A tryptophan lay on a β-strand of the target, in a site it shared with several arginines, so that a broad aromatic ring and positive charge were on offer together. The target was a WGR domain-containing protein from Thiotrichaceae, possibly just one domain of it, and the binder was a 76-residue miniprotein.

Target sequence: MIKIWINKKTRRHYTAHFQEDLLGDLILVQSWGSLDSGVGRIQKRLMQNKREGFLAVEAISRTRKKHKYTLINKEAKSGQ

Starting binder: SDALATKLQKLMYLAARFVKEGIDPEGAAKALAIIKEGYKEVDDEDDRDEFAEFIKQREAGNKLYIKQSVILNPNQ

The predicted pose of the binder on its target:
């Protein structure tokens, strides 16, 4: 799963996806910043389980909608 | 500002690490208090959102930890 949001007015991006390490730990990887300057942040959070990861992504989705981001893919699709 | 967001991000990382390792619970609590007091003054709304989520998780008693934080700045 990967989710990518874009805010076209502010020209910002936000991404969220999961990684699983060799120990089976579920990692939520978040990245956000400016499309124009490249300034931004990457953050990796350790999730206790898949349910917590799902809830975290739902919370991210609500916040992105509140800030007028548009989801541009549900999977790792190419953009236009 | 970027400087404030960077300072708070470092505190967030240290607070999460201290709780995970059990090495300075008072320091972790002080770091959380500093983040709570200052995060609304951060200019970047996405940074503010992430600090707010960290605060929410910690106050709910969740032990989710930050494994890595990286700052991207093309002028480094």
């Amino acid at each position: 799963m990967i989710k990518i949001w874009i805010n076209k007015k502010t020209r910002r991006h936000y991404t969220a996806h999961f990684q699983e390490d060799l120990l089976g730990d579920l990692i939520l990887v978040q990245s956000w910043g400016s499309l124009d300057s490249g300034v931004g942040r990457i953050q990796k959070r350790l999730m206790q389980n898949k349910r917590e990861g799902f809830l975290a992504v739902e919370a991210i989705s609500r916040t992105r909608k509140k800030h007028k981001y548009t989801l541009i893919n549900k999977e790792a699709k190419s953009g236009q | 500002s970027d400087a404030l967001a960077t300072k708070l991000q470092k505190l967030m990382y240290l607070a999460a690490r201290f709780v995970k390792e059990g090495i300075d619970p008072e320091g972790a609590a002080k770091a959380l208090a500093i983040i709570k007091e200052g995060y609304k003054e951060v200019d970047d709304e996405d940074d503010r959102d992430e600090f707010a989520e960290f605060i929410k998780q910690r106050e709910a008693g969740n032990k989710l930890y930050i494994k890595q934080s990286v700052i991207l700045n093309p002028n480094q």

Every structure and outcome here was a computer prediction, and none was measured.

That tryptophan was W32. The binder's third helix presented acidic side chains to it and to the target's R12, R41 and R64, while a binder strand paired, backbone to backbone, with the target strand around I42 and K44. Each round made a substitution in the incumbent, the best design so far, and was judged against it.

Round 1 tried L64F, in a binder loop where the leucine only grazed the target's R45. This was predicted to strengthen binding greatly, and the variant became the incumbent. The phenylalanine rested against R45, probably because a flat ring offers an arginine more surface than leucine does. Elsewhere, the binder's E50 gave up a hydrogen bond to the target's Y14 and engaged Q43, which may also have contributed.

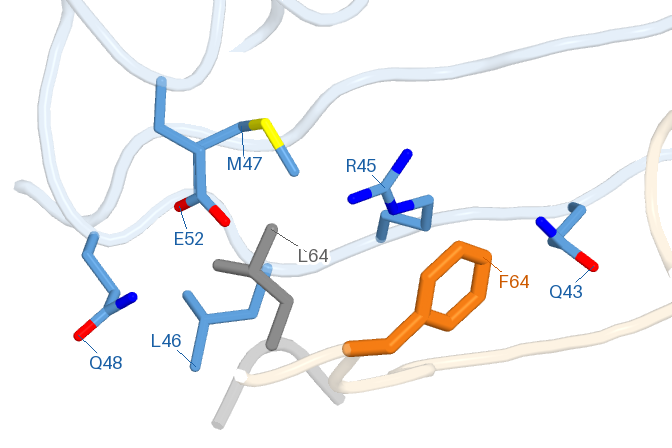
L64F is shown near the target's Q43, R45 and L46, with the old side chain gray, the new one orange and target residues blue. Throughout, dashed lines are the polar contacts of just the one model drawn; the text follows the consensus of the predictions, so the two can differ.

Round 2 turned to the binder's strand with Q68N. The glutamine lay against the target's K44 and shared a backbone hydrogen bond with it. Predicted binding hardly moved, so the incumbent stayed. Asparagine kept both interactions, suggesting that the extra length was dispensable.

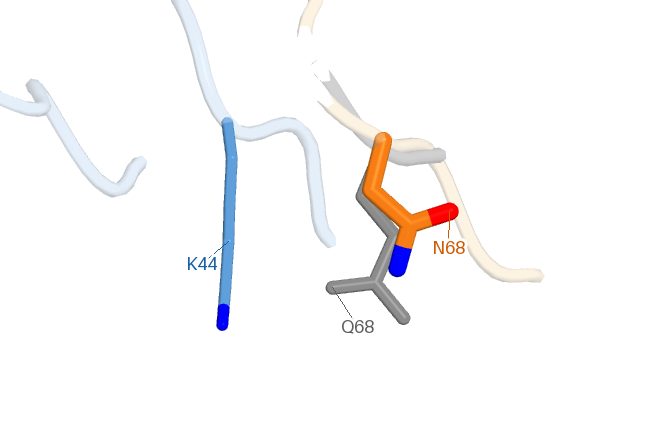
Q68N is shown beside the target's K44.

In round 3 came D46Y, on the third helix. The aspartate formed salt bridges with the target's R12 and R64, touched W32 and hydrogen-bonded to Y69. The substitution was expected to hurt badly and was dropped. No reliable bound arrangement emerged, so the explanation could only be inferred: a small anion between arginines had given way to a large, neutral ring.

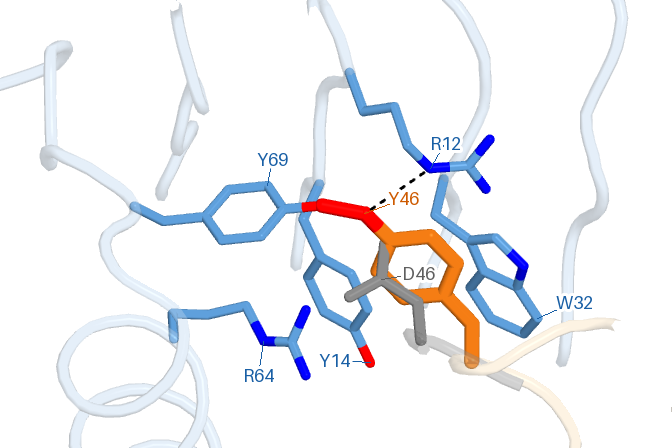
D46Y is shown among the target's R12, W32, R64 and Y69.

Next door, round 4 tested E45A, replacing a glutamate that leaned on the target's H67 and hydrogen-bonded to it. Weaker binding was predicted, and the glutamate stayed. Alanine made no lasting contact with the target, presumably being too short to reach the histidine, and it also removed a negative charge near a basic surface.

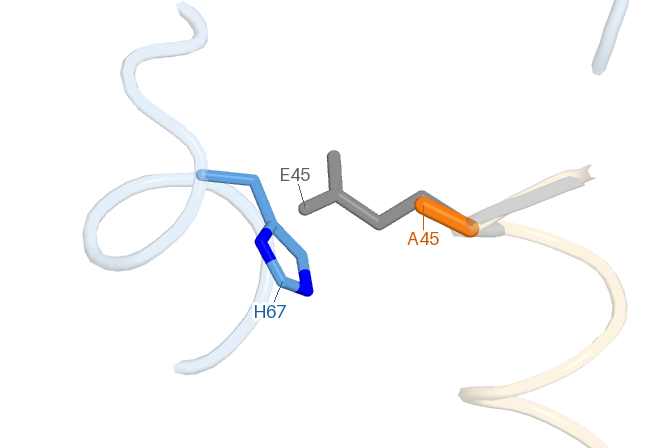
E45A is shown with the target's H67.

Round 5 made D46I, putting a branched hydrocarbon in place of the aspartate that bridged the target's R12 and R64. It was predicted to weaken binding severely and was discarded. The complex could not be modelled with confidence. Isoleucine is smaller than tyrosine, which hinted that the missing carboxylate mattered as well as bulk.

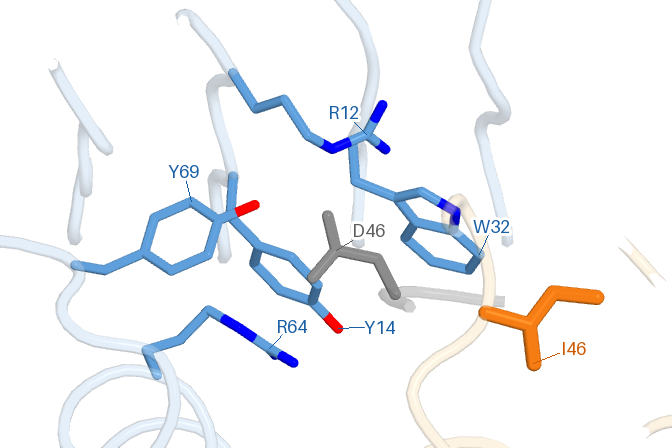
D46I is laid onto the incumbent's pose, near the target's R12, W32 and R64.

Round 6 moved a turn along the helix with D49N. This aspartate touched the target's T63, formed a salt bridge with R64 and hydrogen-bonded to H67. The prediction was for much weaker binding, leaving the incumbent in place. Asparagine merely rested against H67, and the binder's E50 slipped from the target's Q43 back to Y14. Since the amide is nearly the same shape as the acid, lost charge was the likeliest cause.

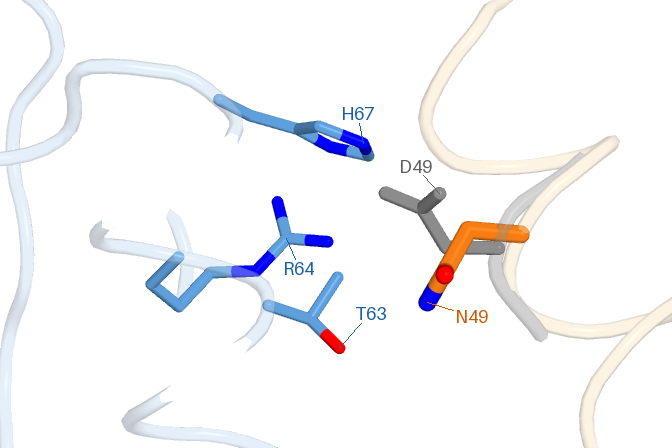
D49N is shown facing the target's T63, R64 and H67.

With D46H, round 7 offered a polar ring where the aspartate had paired with the target's R12 and R64. This was expected to hurt a great deal, and it was not kept. Again there was no trustworthy pose. Histidine can form hydrogen bonds, but polarity without negative charge was apparently insufficient.

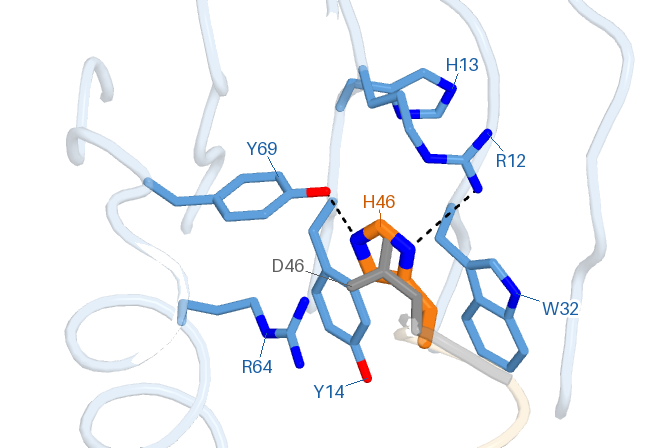
D46H is shown amid the target's R12, Y14, W32 and R64.

Round 8 applied F64K to the loop phenylalanine that lay on the target's R45. Predicted binding fell sharply, so F64 remained. The variant had no dependable pose to inspect. Plausibly, lysine both removed the flat packing surface and brought a positive charge up to an arginine.

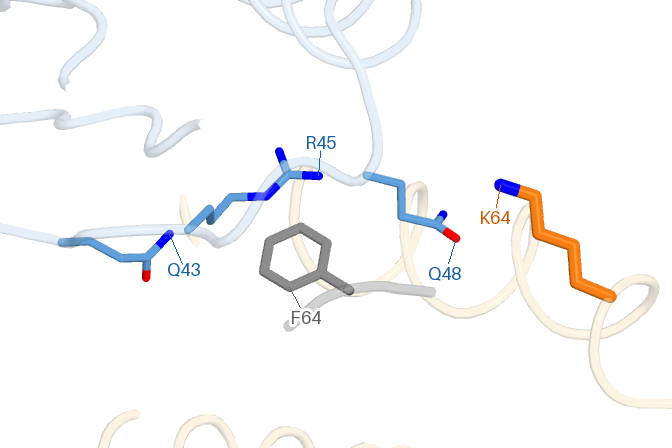
F64K is laid onto the incumbent's pose, near the target's Q43, R45 and Q48.

Its neighbour changed in round 9, with Y65H. The tyrosine touched the target's L46 and made a backbone hydrogen bond to it. The swap was expected neither to help nor to hurt, and was not adopted. Histidine preserved both interactions, though the binder's I66 lost touch with the target's Q43. A smaller ring seemed adequate here.

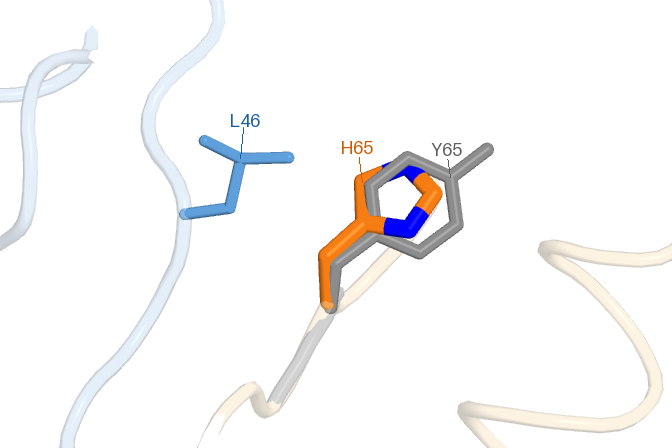
Y65H is shown next to the target's L46.

Round 10 introduced L72Q, far along the binder's strand, where leucine covered the target's G40 and I42 and bonded to the G40 backbone. It was predicted to weaken binding and was set aside. Glutamine held the backbone bond and the contact with I42, but no longer covered G40. The surface left open by a glycine, beside an isoleucine, probably suited a nonpolar side chain better.

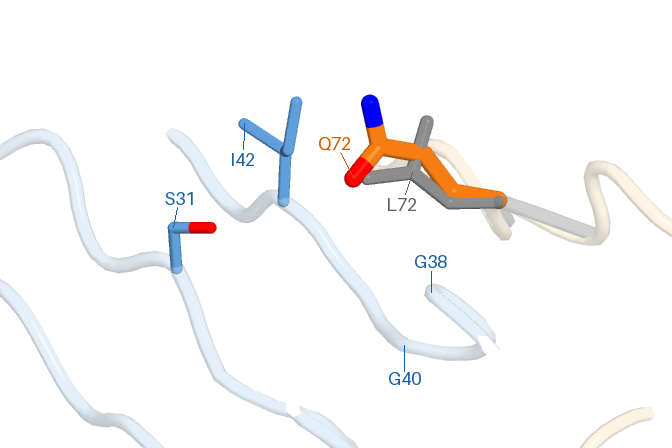
L72Q is shown over the target's G40 and I42.

Round 11 tested E50M on the third helix. The glutamate hydrogen-bonded to the target's Q30 and Q43 and lay against W32 and Q43. This was expected to help substantially, and the variant took over as incumbent, with F64 retained. Methionine lost the hydrogen bonds but kept the packing, while new contacts appeared between the binder's D46 and target Y69, and between the binder's V70 and target I42. With no salt bridge to repay the cost of shedding water, the glutamate may have been a poorer companion for the tryptophan than a flexible, nonpolar chain.

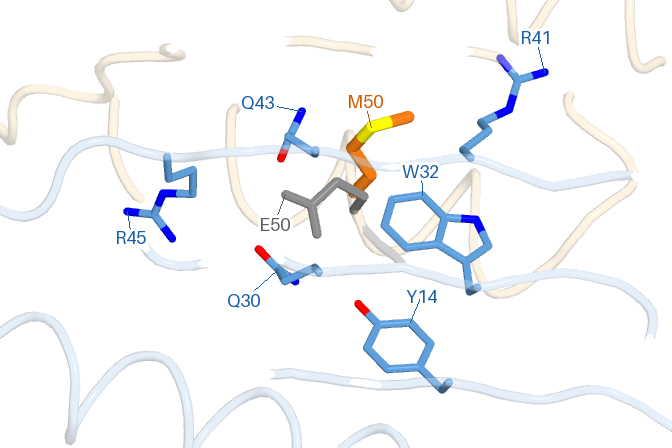
E50M is shown with the target's Q30, W32 and Q43.

In round 12, V70M replaced a strand valine that touched the target's I42 and paired with its backbone. The predicted effect on binding was negligible, and the valine stayed. Methionine kept only the backbone bond, so the side-chain contact seemed to count for little.

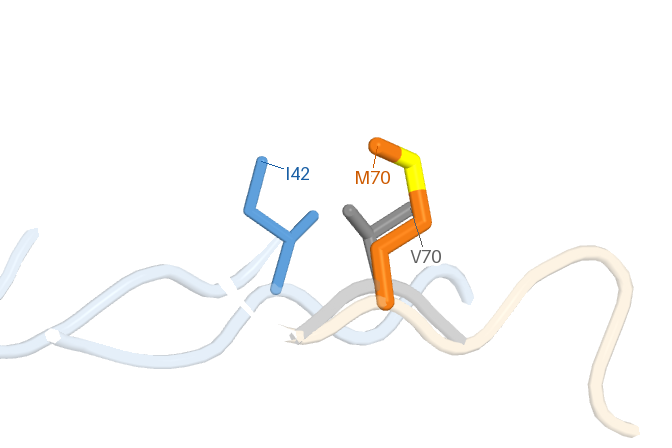
V70M is shown opposite the target's I42.

Round 13 brought Q57Y, at a third-helix position that had only a marginal contact with the target's R45. Binding was predicted to stay about level, and the incumbent was unchanged. Tyrosine did form a hydrogen bond with R45, but the contacts did not explain why this brought no gain.

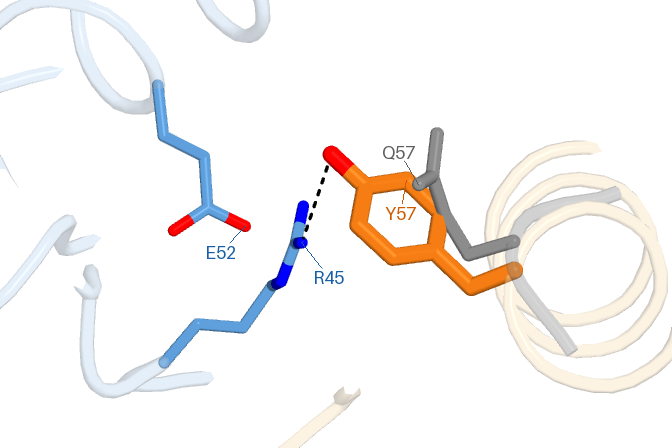
Q57Y is shown near the target's R45 and E52.

Round 14 tried D49I, exchanging the aspartate that met the target's T63, R64 and H67 for a hydrophobic residue. A large loss of binding was predicted, and the variant was dropped. Isoleucine touched T63 and H67, but the salt bridge and hydrogen bond were gone, and the binder's D46 and V70 lost some packing. As with asparagine, contact apparently could not replace charge at R64.

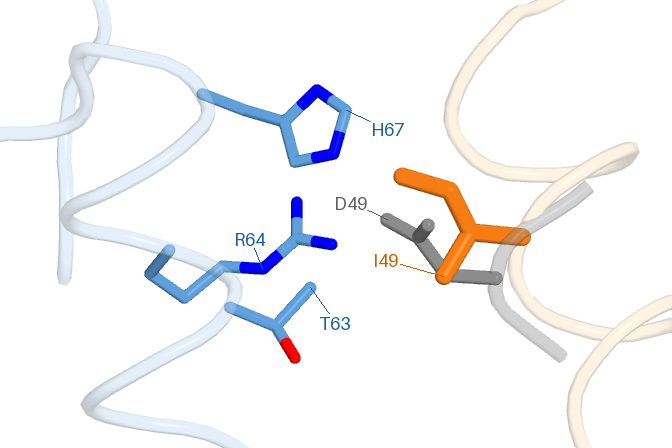
D49I is shown against the target's T63, R64 and H67.

Round 15 made D46W. By now the aspartate nestled against the target's Y14, W32 and Y69, while still bridging R12 and R64. The substitution was expected to hurt severely, so D46 stayed. No convincing pose was found. Like tyrosine, isoleucine and histidine, tryptophan was both larger and without negative charge, so crowding and lost salt bridges could not be told apart.

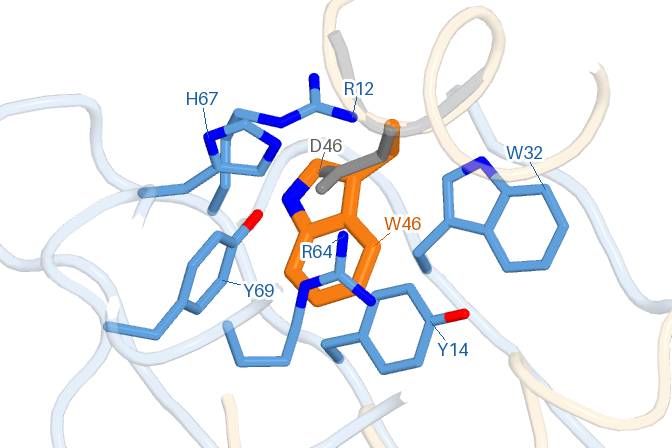
D46W is laid onto the incumbent's pose, among the target's R12, Y14, W32, R64 and Y69.

Round 16 went to the binder's first helix with T6D, where threonine hydrogen-bonded to the target's R41. It was predicted to strengthen binding, and joined F64 and M50 in a new incumbent. Aspartate formed a salt bridge with R41, and the binder's Q9 gained packing against the same arginine. A charged partner probably held R41 better than a hydroxyl had.

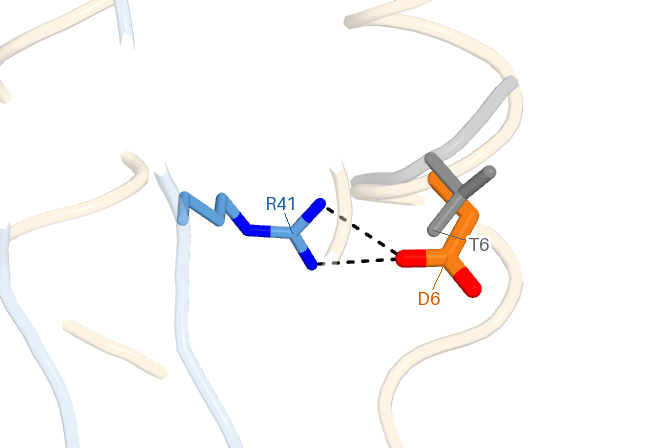
T6D is shown beside the target's R41.

Round 17 changed that glutamine with Q9M; it had both lain along the target's R41 and hydrogen-bonded to it. This was expected to hurt, and was not carried forward. Methionine kept the packing but lost the hydrogen bond, and the binder's V70 came away from the target's I42. Here the polar tip of the side chain seemed to matter.

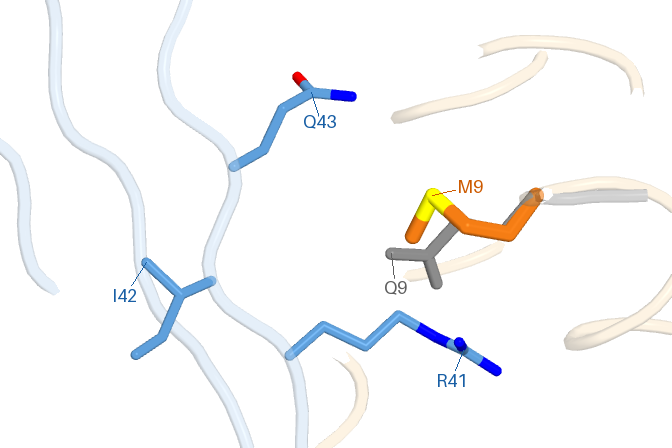
Q9M is shown with the target's R41, I42 and Q43.

Round 18 tested E45D, shortening the glutamate that touched and hydrogen-bonded to the target's H67. Predicted binding was essentially unaltered, and the incumbent stood. Aspartate still touched H67 but made no hydrogen bond. Taken with the alanine result, this suggested that contact or negative charge mattered more than that particular bond.

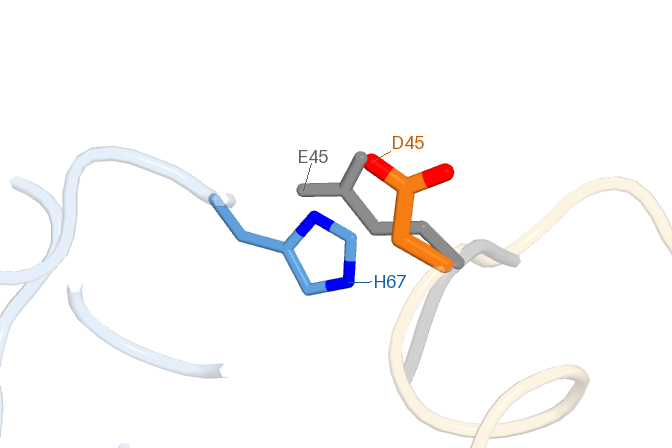
E45D is shown next to the target's H67.

The best design overall was therefore T6D/E50M/L64F. It had a confidently modelled interface and was predicted to bind far more strongly than the start.

Final binder: SDALADKLQKLMYLAARFVKEGIDPEGAAKALAIIKEGYKEVDDEDDRDMFAEFIKQREAGNKFYIKQSVILNPNQ

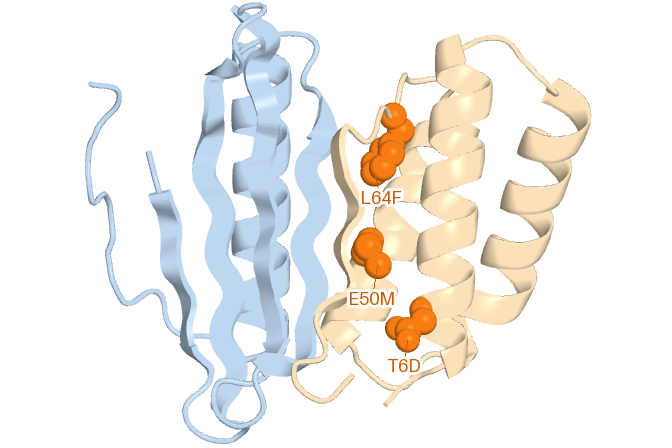
The whole final complex is shown with the target pale blue, the binder pale orange and the side chains changed by T6D/E50M/L64F as orange spheres.

What the predictions favored, above all, was aspartate at binder positions 46 and 49, facing the target's R12 and R64. Every replacement tried there removed the negative charge and was expected to be very costly. Around the target's R41, they favored an acid at binder position 6 and a hydrogen-bonding glutamine at 9, alongside the untested D47. Either acid served at position 45, against the target's H67.

Other spots favored nonpolar side chains: methionine at binder position 50 against the target's W32, an aromatic ring at 64 against R45, and leucine at 72 over G40 and I42. Binder positions 65, 68 and 70 tolerated the substitutions tried, which all preserved their backbone pairing, and an added hydrogen bond from 57 brought no clear gain.

The things to avoid, by these predictions, were neutral or bulky replacements for the central aspartates, lysine facing the target's R45, and alanine at binder position 45, as well as a polar residue at 72 or a nonpolar one at 9. Even on this basic surface, acids were favored chiefly where they could reach a positive or histidine partner, and where one lay against the tryptophan with no salt bridge, methionine was expected to do much better.